# Side-chain substitutions in a nanobody against a DUF4843 protein

The target was a DUF4843 domain-containing protein from Weeksellaceae, possibly a single domain of it, and the binder was a nanobody (VHH). All structures here were modelled, and every effect on binding is a prediction rather than a measurement.

Target sequence: MKNMLKYLMFFAAFFSIFSCVEDDGLPNPDYDKGSYLNFAKTEGTAGVLAGTNHFDYVIDYETIAAVSGSHDVKLVFDAANSTAVEGVDFQIVNATDNLASGENTGKFTVRVLESGMSPVAKVAKFKLQSATIPNSSFKQEFALSMSLVCNASTFVGTFDVNNGLFGAWSGQTIVQGTDPNTLILKDYIEVGYDIKLTYDPNSGNVTFTPQQTGYLHPSYGMISMKMAVNGAASKVDFCARKLTLNVNYYVSAGSFGDKVDTLTGS

Starting nanobody: ELQLVESGGGLVQAGGSLTVSCAASGFTIGVFIMHWSRQAPGKERELVATIFADGSTKYADTVKGRFTISRDNAKNTLYLQMNSLKPEDTAMYYCARREGGGGVKDYWGQGTQVTVSG

Computed backbone of the complex, before any changes:
């Protein structure tokens, strides 16, 4: 009886030792012990502000459960299903991320290059790969929409002017106003007489209230400017750095009629 | 080189007429504001007539209805036709180009003398 119990314990321990052999490094098929890759989101938008050379977008990925051991995860560009071009429109800053033991989140940085951008969006699609973590059944693609952002801050500076009443000049300064969605033409006609414009950031429509130009005629008085009577819309194009004013120049006694002023970034 | 050269000044009797001219070189007058100003002895220079880039004109009250500013863009020349001249119109008459963008008054000719006798 004692000897048979010894053989039984020895035999059980021997089988227990052989049954504890680890897998060849493949994920455990039990879901609550396995780790499966997916993106945290399926899409994002990266706008590069004009003049900043690039924008770094962070793509988050995750595993369903925290990993055991250290694992490499790759961000793979899907060129066939993308309109963006790697190396021209963007760079993957770090194409491999290491997911350390006990972690379940990681990230990649995609550098969107201003030189490849326009106001028309391009899309880069990405996939996840790992030699040691299988993919989940969901969130397997990330679509990054990328474009150029132009606004008042990228628009301001020096302009060439073709003014419908006062003629042509260079060196015209435009700055942002202190009020929301405003531009200031500094000393537009005369020193000390700024012209304040309001713009709609979505449409590029420009409006302005009647304002003095500072040009004082000895007989007819101050020339002022208002929006054109014909109702033609004034426009700003922040990317082209072009401002078109449909303007009526007038004095107290009458008008010079509707004019077009064109200001082009230099 | 930018130049403005006035001519056509002289002696004229009261009630008479005179045309002064300004030949421009180095720029196109049609895309700038051009004006005539005058300076009588012991007085400050005063604006007399203005022609804007669009061709519209404005005058000082003292000359309105008597003087006419005009230009010939093909000859690049500015004119001032002066009618019904008075002794108080006696002055040195200057052609000028005005620049926009900060109102820097830019370039003046040397002037032409107009003397109204009687």
């Amino acid at each position: 009886m004692k000897n048979m119990l010894k053989y039984l314990m020895f035999f059980a321990a021997f089988f227990s030792i052989f049954s504890c052999v680890e897998d060849d490094g493949l994920p455990n098929p039990d879901y609550d012990k396995g780790s499966y890759l997916n993106f945290a989101k399926t899409e994002g938008t990266a706008g590069v502000l004009a003049g900043t050379n690039h924008f770094d977008y962070v793509i988050d990925y995750e595993t369903i459960a925290a990993v055991s051991g250290s694992h490499d995860v790759k961000l793979v560009f899907d060129a066939a299903n993308s309109t963006a071009v790697e190396g021209v429109d963007f760079q993957i800053v770090n194409a491999t991320d290491n997911l350390a033991s006990g972690e379940n989140t990681g990230k990649f940085t995609v550098r969107v290059l201003e030189s490849g951008m326009s106001p028309v969006a391009k899309v880069a699609k990405f996939k996840l790969q790992s030699a040691t973590i299988p993919n989940s059944s969901f969130k397997q693609e990330f679509a990054l929409s990328m474009s150029l952002v132009c606004n008042a801050s990228t628009f301001v500076g020096t302009f060439d002017v073709n003014n419908g009443l006062f003629g042509a000049w260079s060196g015209q300064t435009i700055v942002q106003g202190t009020d929301p969605n405003t531009l200031i033409l500094k000393d537009y006609i005369e020193v000390g007489y700024d012209i304040k414009l309001t713009y709609d950031p979505n449409s590029g429509n420009v409006t302005f209230t009647p304002q003095q130009t500072g040009y004082l005629h000895p007989s007819y008085g101050m020339i002022s400017m208002k929006m054109a009577v014909n109702g033609a819309a004034s426009k700003v194009d922040f990317c082209a750095r072009k401002l078109t004013l449909n303007v009526n120049y007038y004095v107290s006694a009458g008008s010079f009629g509707d004019k077009v002023d064109t200001l082009t970034g230099s | 080189e930018l130049q403005l050269v006035e001519s056509g000044g002289g002696l004229v009797q009261a009630g008479g007429s005179l045309t002064v001219s300004c030949a421009a070189s180095g720029f196109t007058i049609g895309v700038f504001i051009m004006h005539w100003s005058r300076q009588a002895p012991g007085k400050e220079r005063e604006l007399v007539a203005t022609i804007f880039a669009d061709g519209s004109t404005k005058y000082a009250d003292t000359v309105k209805g008597r003087f006419t500013i005009s230009r010939d863009n093909a000859k690049n020349t500015l004119y001032l036709q002066m009618n019904s001249l008075k002794p108080e119109d006696t002055a040195m008459y200057y052609c000028a180009r005005r620049e926009g963008g900060g109102g820097v008054k830019d370039y003046w000719g040397q002037g032409t003398q107009v003397t109204v006798s009687g």

Residues are numbered sequentially along each chain, without an antibody numbering scheme.

The starting nanobody engaged a site made largely of loops. In CDR1, Val31 formed a backbone hydrogen bond with target Ala168, and Ile33 rested on target Phe166. In CDR2, Phe52 lay against target Leu165, Tyr215, Ile223 and Phe256, while Asp54 formed a salt bridge with target Lys259. CDR3 supplied another salt bridge, from Arg98 to target Glu190, and backbone hydrogen bonds nearby. Framework residues met the target loop around Ser219.

Each mutant was built from and compared with the working design, the best sequence up to that point.

## 1. G100F

G100F, in CDR3, sharply decreased predicted affinity. Gly100 had only grazed target Trp169 and Ile189, and the mutant could not be placed reliably on the target. Although those hydrophobic neighbours might seem to suit phenylalanine, the loop may have needed glycine's small size or backbone freedom.

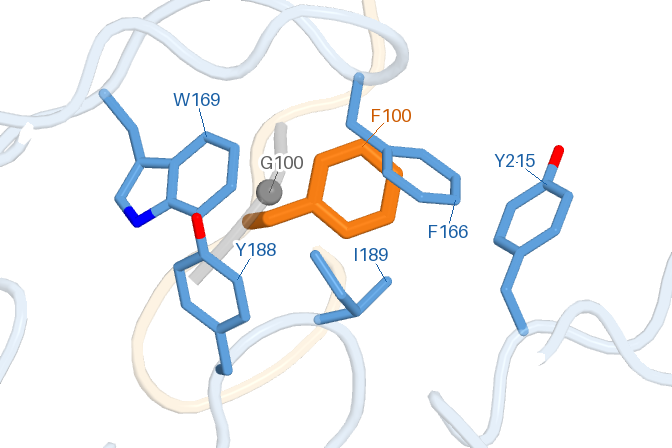
G100F beside target Trp169 and Ile189, with the old side chain in gray, the new one in orange and target residues in blue. In every panel, a dashed line is a polar contact in that particular model; the text goes by what most predictions agree on, which may be fewer bonds.

## 2. I33Q

The CDR1 substitution I33Q was predicted to be very harmful in the starting design. Ile33 had made a nonpolar contact with target Phe166, whereas the glutamine mutant had no dependable binding arrangement. The contacts alone did not explain so large an effect.

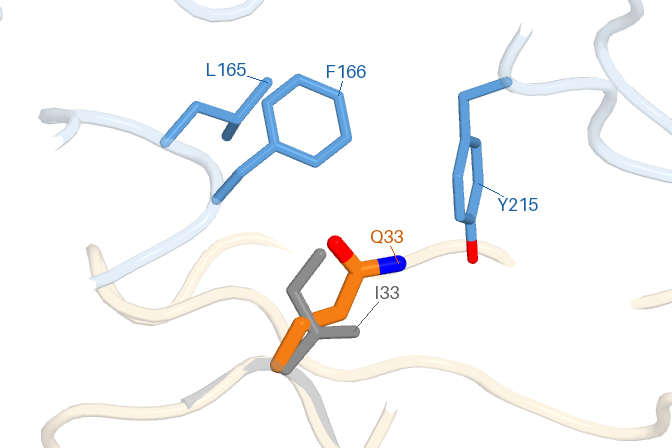
I33Q, laid onto the earlier design's pose, near target Leu165, Phe166 and Tyr215.

## 3. R98W

With R98W in CDR3, computed binding went down steeply. Arg98 had paired with target Glu190, hydrogen-bonded to the backbone of Ile189 and leaned on Tyr215. No convincing complex emerged with tryptophan, which offers a broad ring surface but no positive charge to complement the glutamate.

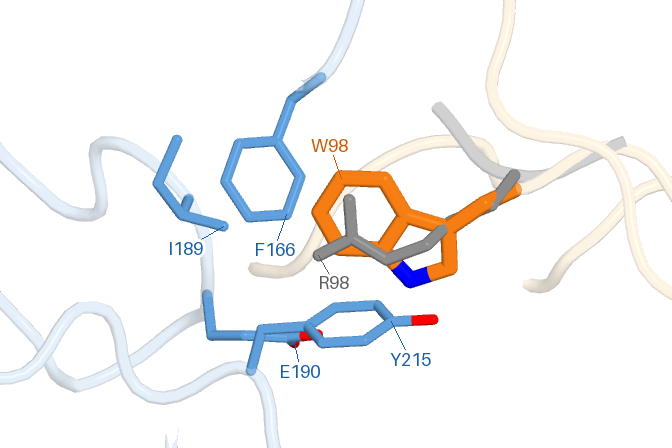
R98W, laid onto the earlier design's pose, near target Ile189, Glu190 and Tyr215.

## 4. G102P/D106Y

The CDR3 pair G102P/D106Y increased predicted affinity, and this mutant became the working design. Gly102 had formed backbone hydrogen bonds with target Asp187 and Val191. Pro102, which has no amide hydrogen to donate, sat against Asp187 instead, and binder Gly103 lost its backbone bond to target Ile189. Position 106 made no lasting target contact before or after.

Proline may have stiffened the loop enough to offset the lost bonds, or Tyr106 may have acted indirectly. This mutant could not separate the two.

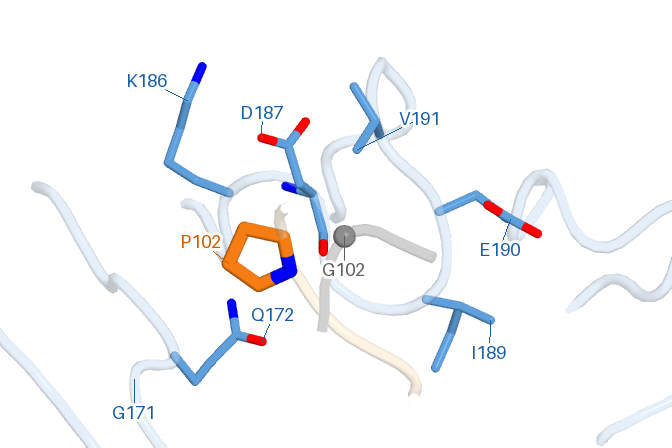
G102P with target Asp187, Ile189 and Val191.

## 5. G100I/G101F

The modelled interaction became much weaker with G100I/G101F. Gly100 had lightly brushed target Trp169, Tyr188 and Ile189, while Gly101 shared a backbone hydrogen bond with Tyr188. The mutant's position on the target was uncertain. Two bulky side chains may have kept the CDR3 backbone from approaching closely, consistent with G100F.

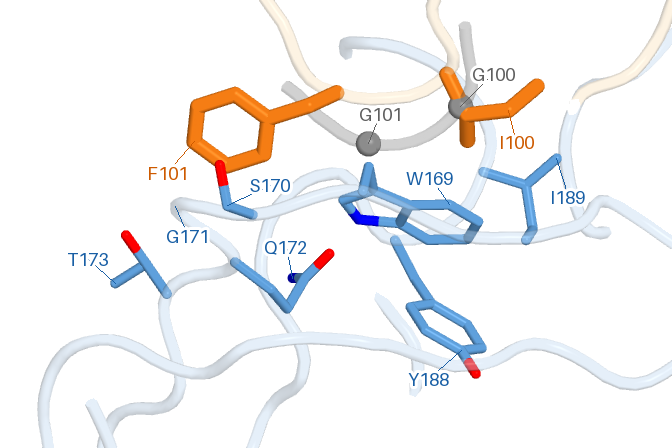
G100I/G101F with target Trp169, Tyr188 and Ile189.

## 6. F52W/K58V

The CDR2 mutant F52W/K58V was predicted to bind far more weakly. Phe52 had occupied the patch formed by target Leu165, Tyr215, Ile223 and Phe256, and Lys58 had lain along target His217, Tyr220 and Phe256. Modelling gave no trustworthy complex. The larger indole, the branched valine or both might have disturbed these adjoining contacts.

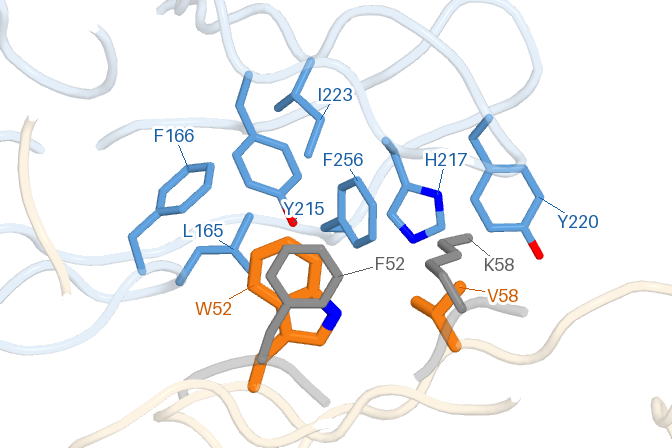
F52W/K58V with target Leu165, Tyr215, His217, Tyr220 and Phe256.

## 7. P102A

P102A was predicted to be harmless but offered no clear gain, so Pro102 stayed. Alanine replaced proline's contact against target Asp187 with a backbone hydrogen bond to the same residue. The restored bond may have balanced a loss of rigidity; in either case, the proline ring appeared dispensable.

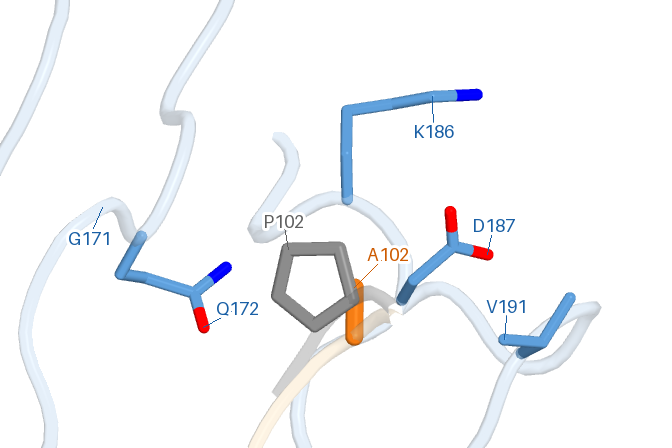
P102A with target Gln172, Asp187 and Val191.

## 8. F32Y/F52Y

Predicted affinity decreased greatly with F32Y/F52Y. Phe32 in CDR1 had made only marginal contact with target Ala168, whereas Phe52 sat in the largely hydrophobic patch around target Leu165. With a hydroxyl on each ring, the nanobody found no well-defined placement. Burying an unpaired hydroxyl at position 52 was a plausible cost, although a role for Tyr32 could not be excluded.

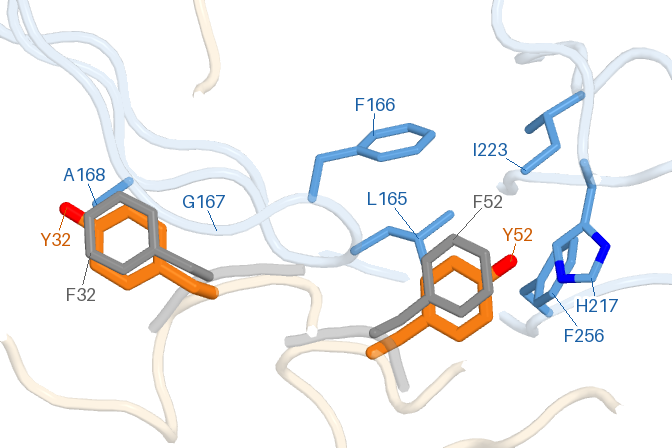
F32Y/F52Y with target Leu165, Ala168, Ile223 and Phe256.

## 9. K58A

Computed binding went up with K58A, which joined G102P/D106Y in the working design. Ala58 kept lysine's contacts with target His217 and Tyr220 but no longer reached Phe256. Elsewhere, binder Pro102 lost contact with target Asp187.

Lysine had formed no salt bridge here. A methyl group may therefore have supplied enough packing without the cost of confining a long, charged side chain among aromatic rings.

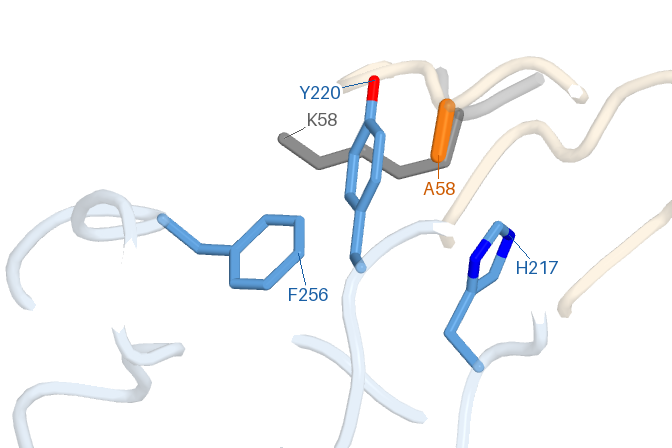
K58A with target His217, Tyr220 and Phe256.

## 10. D54W/R98I

D54W/R98I was predicted to be severely harmful. Asp54 had formed a salt bridge with target Lys259, and Arg98 one with target Glu190 while also touching Tyr215. The mutant yielded no credible bound structure. Hydrophobic side chains could preserve neither charge pair, a likely cause of the decline, though the share due to each was unknown.

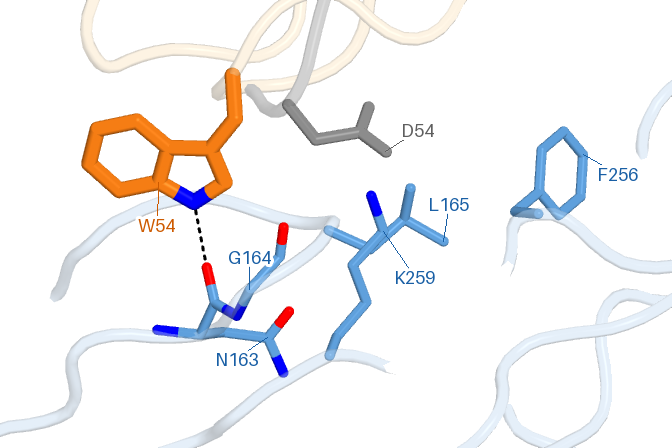
D54W with target Leu165, Phe256 and Lys259.

## 11. R98G

R98G made the modelled interaction weaker. Arginine's salt bridge to target Glu190 and its contact with Tyr215 both disappeared, and glycine made no persistent contact in their place. Because this substitution added no bulk, it suggested that the arginine side chain was itself contributing.

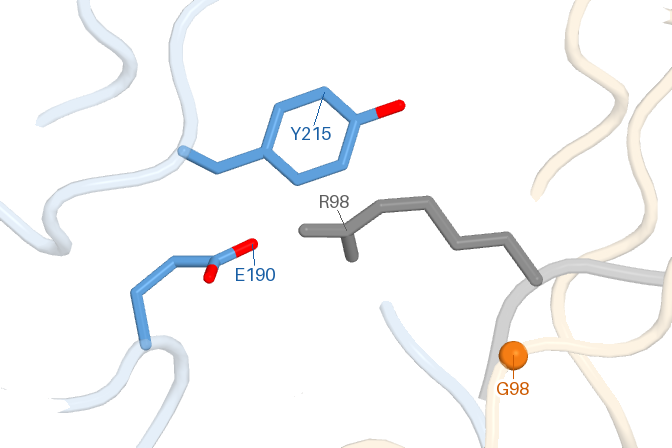
R98G with target Glu190 and Tyr215.

## 12. A53G/R98H

For A53G/R98H, computed binding went down by a wide margin. Ala53 in CDR2 had shared a backbone hydrogen bond with target Leu165, and Arg98 had engaged target Glu190 and Tyr215. The new complex was too uncertain to interpret. Histidine, shorter and mostly neutral, was probably a poor partner for the glutamate, and glycine may also have loosened CDR2.

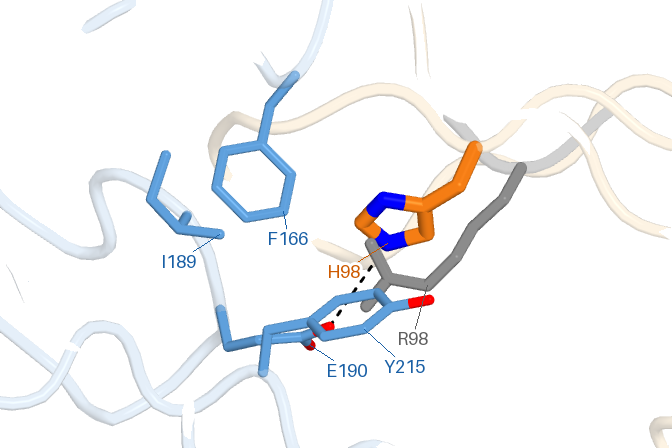
R98H with target Ile189, Glu190 and Tyr215.

## 13. R98V

The R98V mutant was predicted to bind much more weakly. Valine lost the salt bridge with target Glu190 and scarcely reached Tyr215. The backbone of binder Val104 gained a hydrogen bond to Glu190, apparently too little to replace the charge pair. The contacts did not show why valine cost more than glycine.

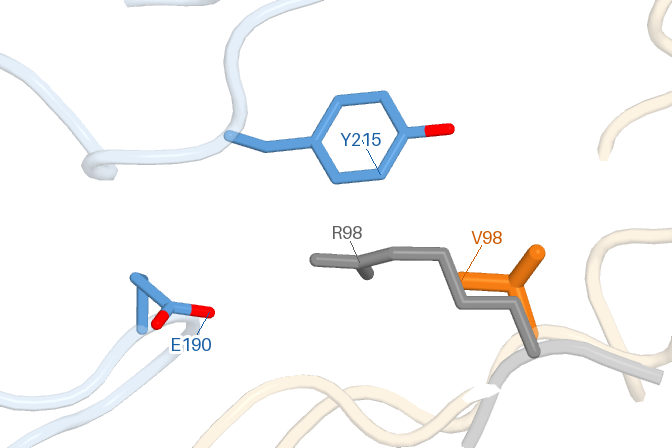
R98V with target Glu190 and Tyr215.

## 14. A58N

A58N caused a large decrease in predicted affinity. Ala58 had fitted against target His217 and Tyr220, but the asparagine mutant could not be positioned with confidence. Asparagine holds its polar group near the backbone, where both alanine and lysine present hydrocarbon, and may have buried an amide without suitable partners.

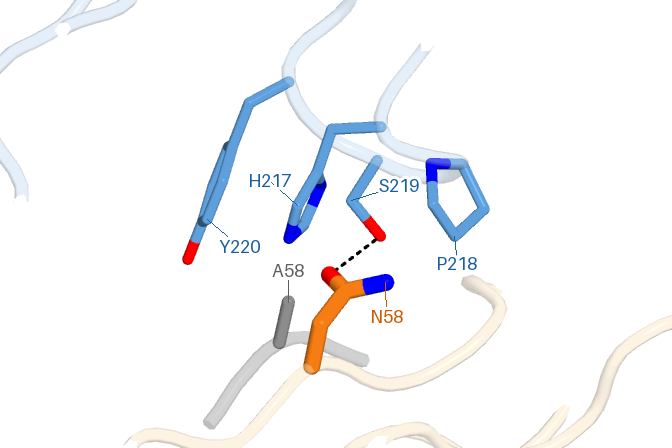
A58N with target His217, Pro218, Ser219 and Tyr220.

## 15. I33Q

Made in the design carrying K58A/G102P/D106Y, I33Q greatly increased predicted affinity and was kept. Gln33 preserved isoleucine's contact with target Phe166 and added a hydrogen bond to Tyr215. Its methylene groups and terminal amide plausibly suited a spot offering both an aromatic surface and a polar partner.

The surrounding interface also shifted. Binder Phe52 gained target His217 while losing Ile223 and Phe256. Binder Ala58 reached target Pro218, Pro102 regained target Asp187, and Tyr59 lost its backbone hydrogen bond to target Ser219.

The same substitution had been predicted to be very harmful in mutant 2. Its effect thus depended on the intervening substitutions, although the contacts did not reveal which mattered.

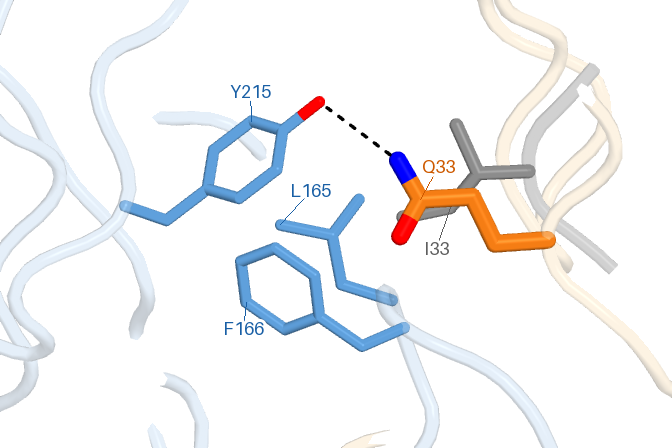
I33Q with target Leu165, Phe166 and Tyr215.

## The final design and what the target favors

The best design overall was I33Q/K58A/G102P/D106Y. It had a confidently modelled interface and was predicted to bind far more tightly than the starting nanobody.

Final nanobody: ELQLVESGGGLVQAGGSLTVSCAASGFTIGVFQMHWSRQAPGKERELVATIFADGSTAYADTVKGRFTISRDNAKNTLYLQMNSLKPEDTAMYYCARREGGPGVKYYWGQGTQVTVSG

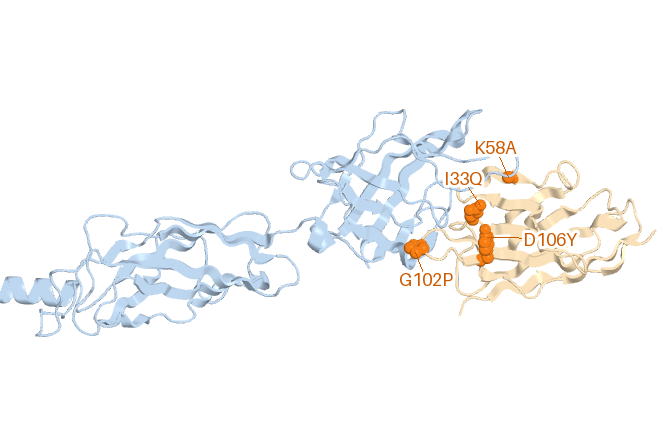
The whole final complex, with the target in pale blue, the binder in pale orange and side chains that differ from the start as orange spheres.

The predictions favor a binder that gathers around target Phe166 and Tyr215, with complementary charges nearby. Arginine at binder position 98, facing target Glu190, has the strongest support, since every mutant replacing it lost predicted affinity. Phenylalanine at 52 and aspartate at 54, the latter facing target Lys259, also appear worth keeping, although both were altered only in double mutants.

At position 58, the models favor a small nonpolar alanine against target His217. At 33 they favor glutamine, which both packs and hydrogen-bonds, but this preference appeared only with K58A/G102P/D106Y present. In CDR3 they favor glycine at 100 and probably 101, and accept proline or alanine at 102 alongside Tyr106.

The predictions argue against adding bulk to that glycine pair, placing asparagine at 58, giving up the positive charge at 98 and, less certainly, enlarging the aromatic side chain at 52.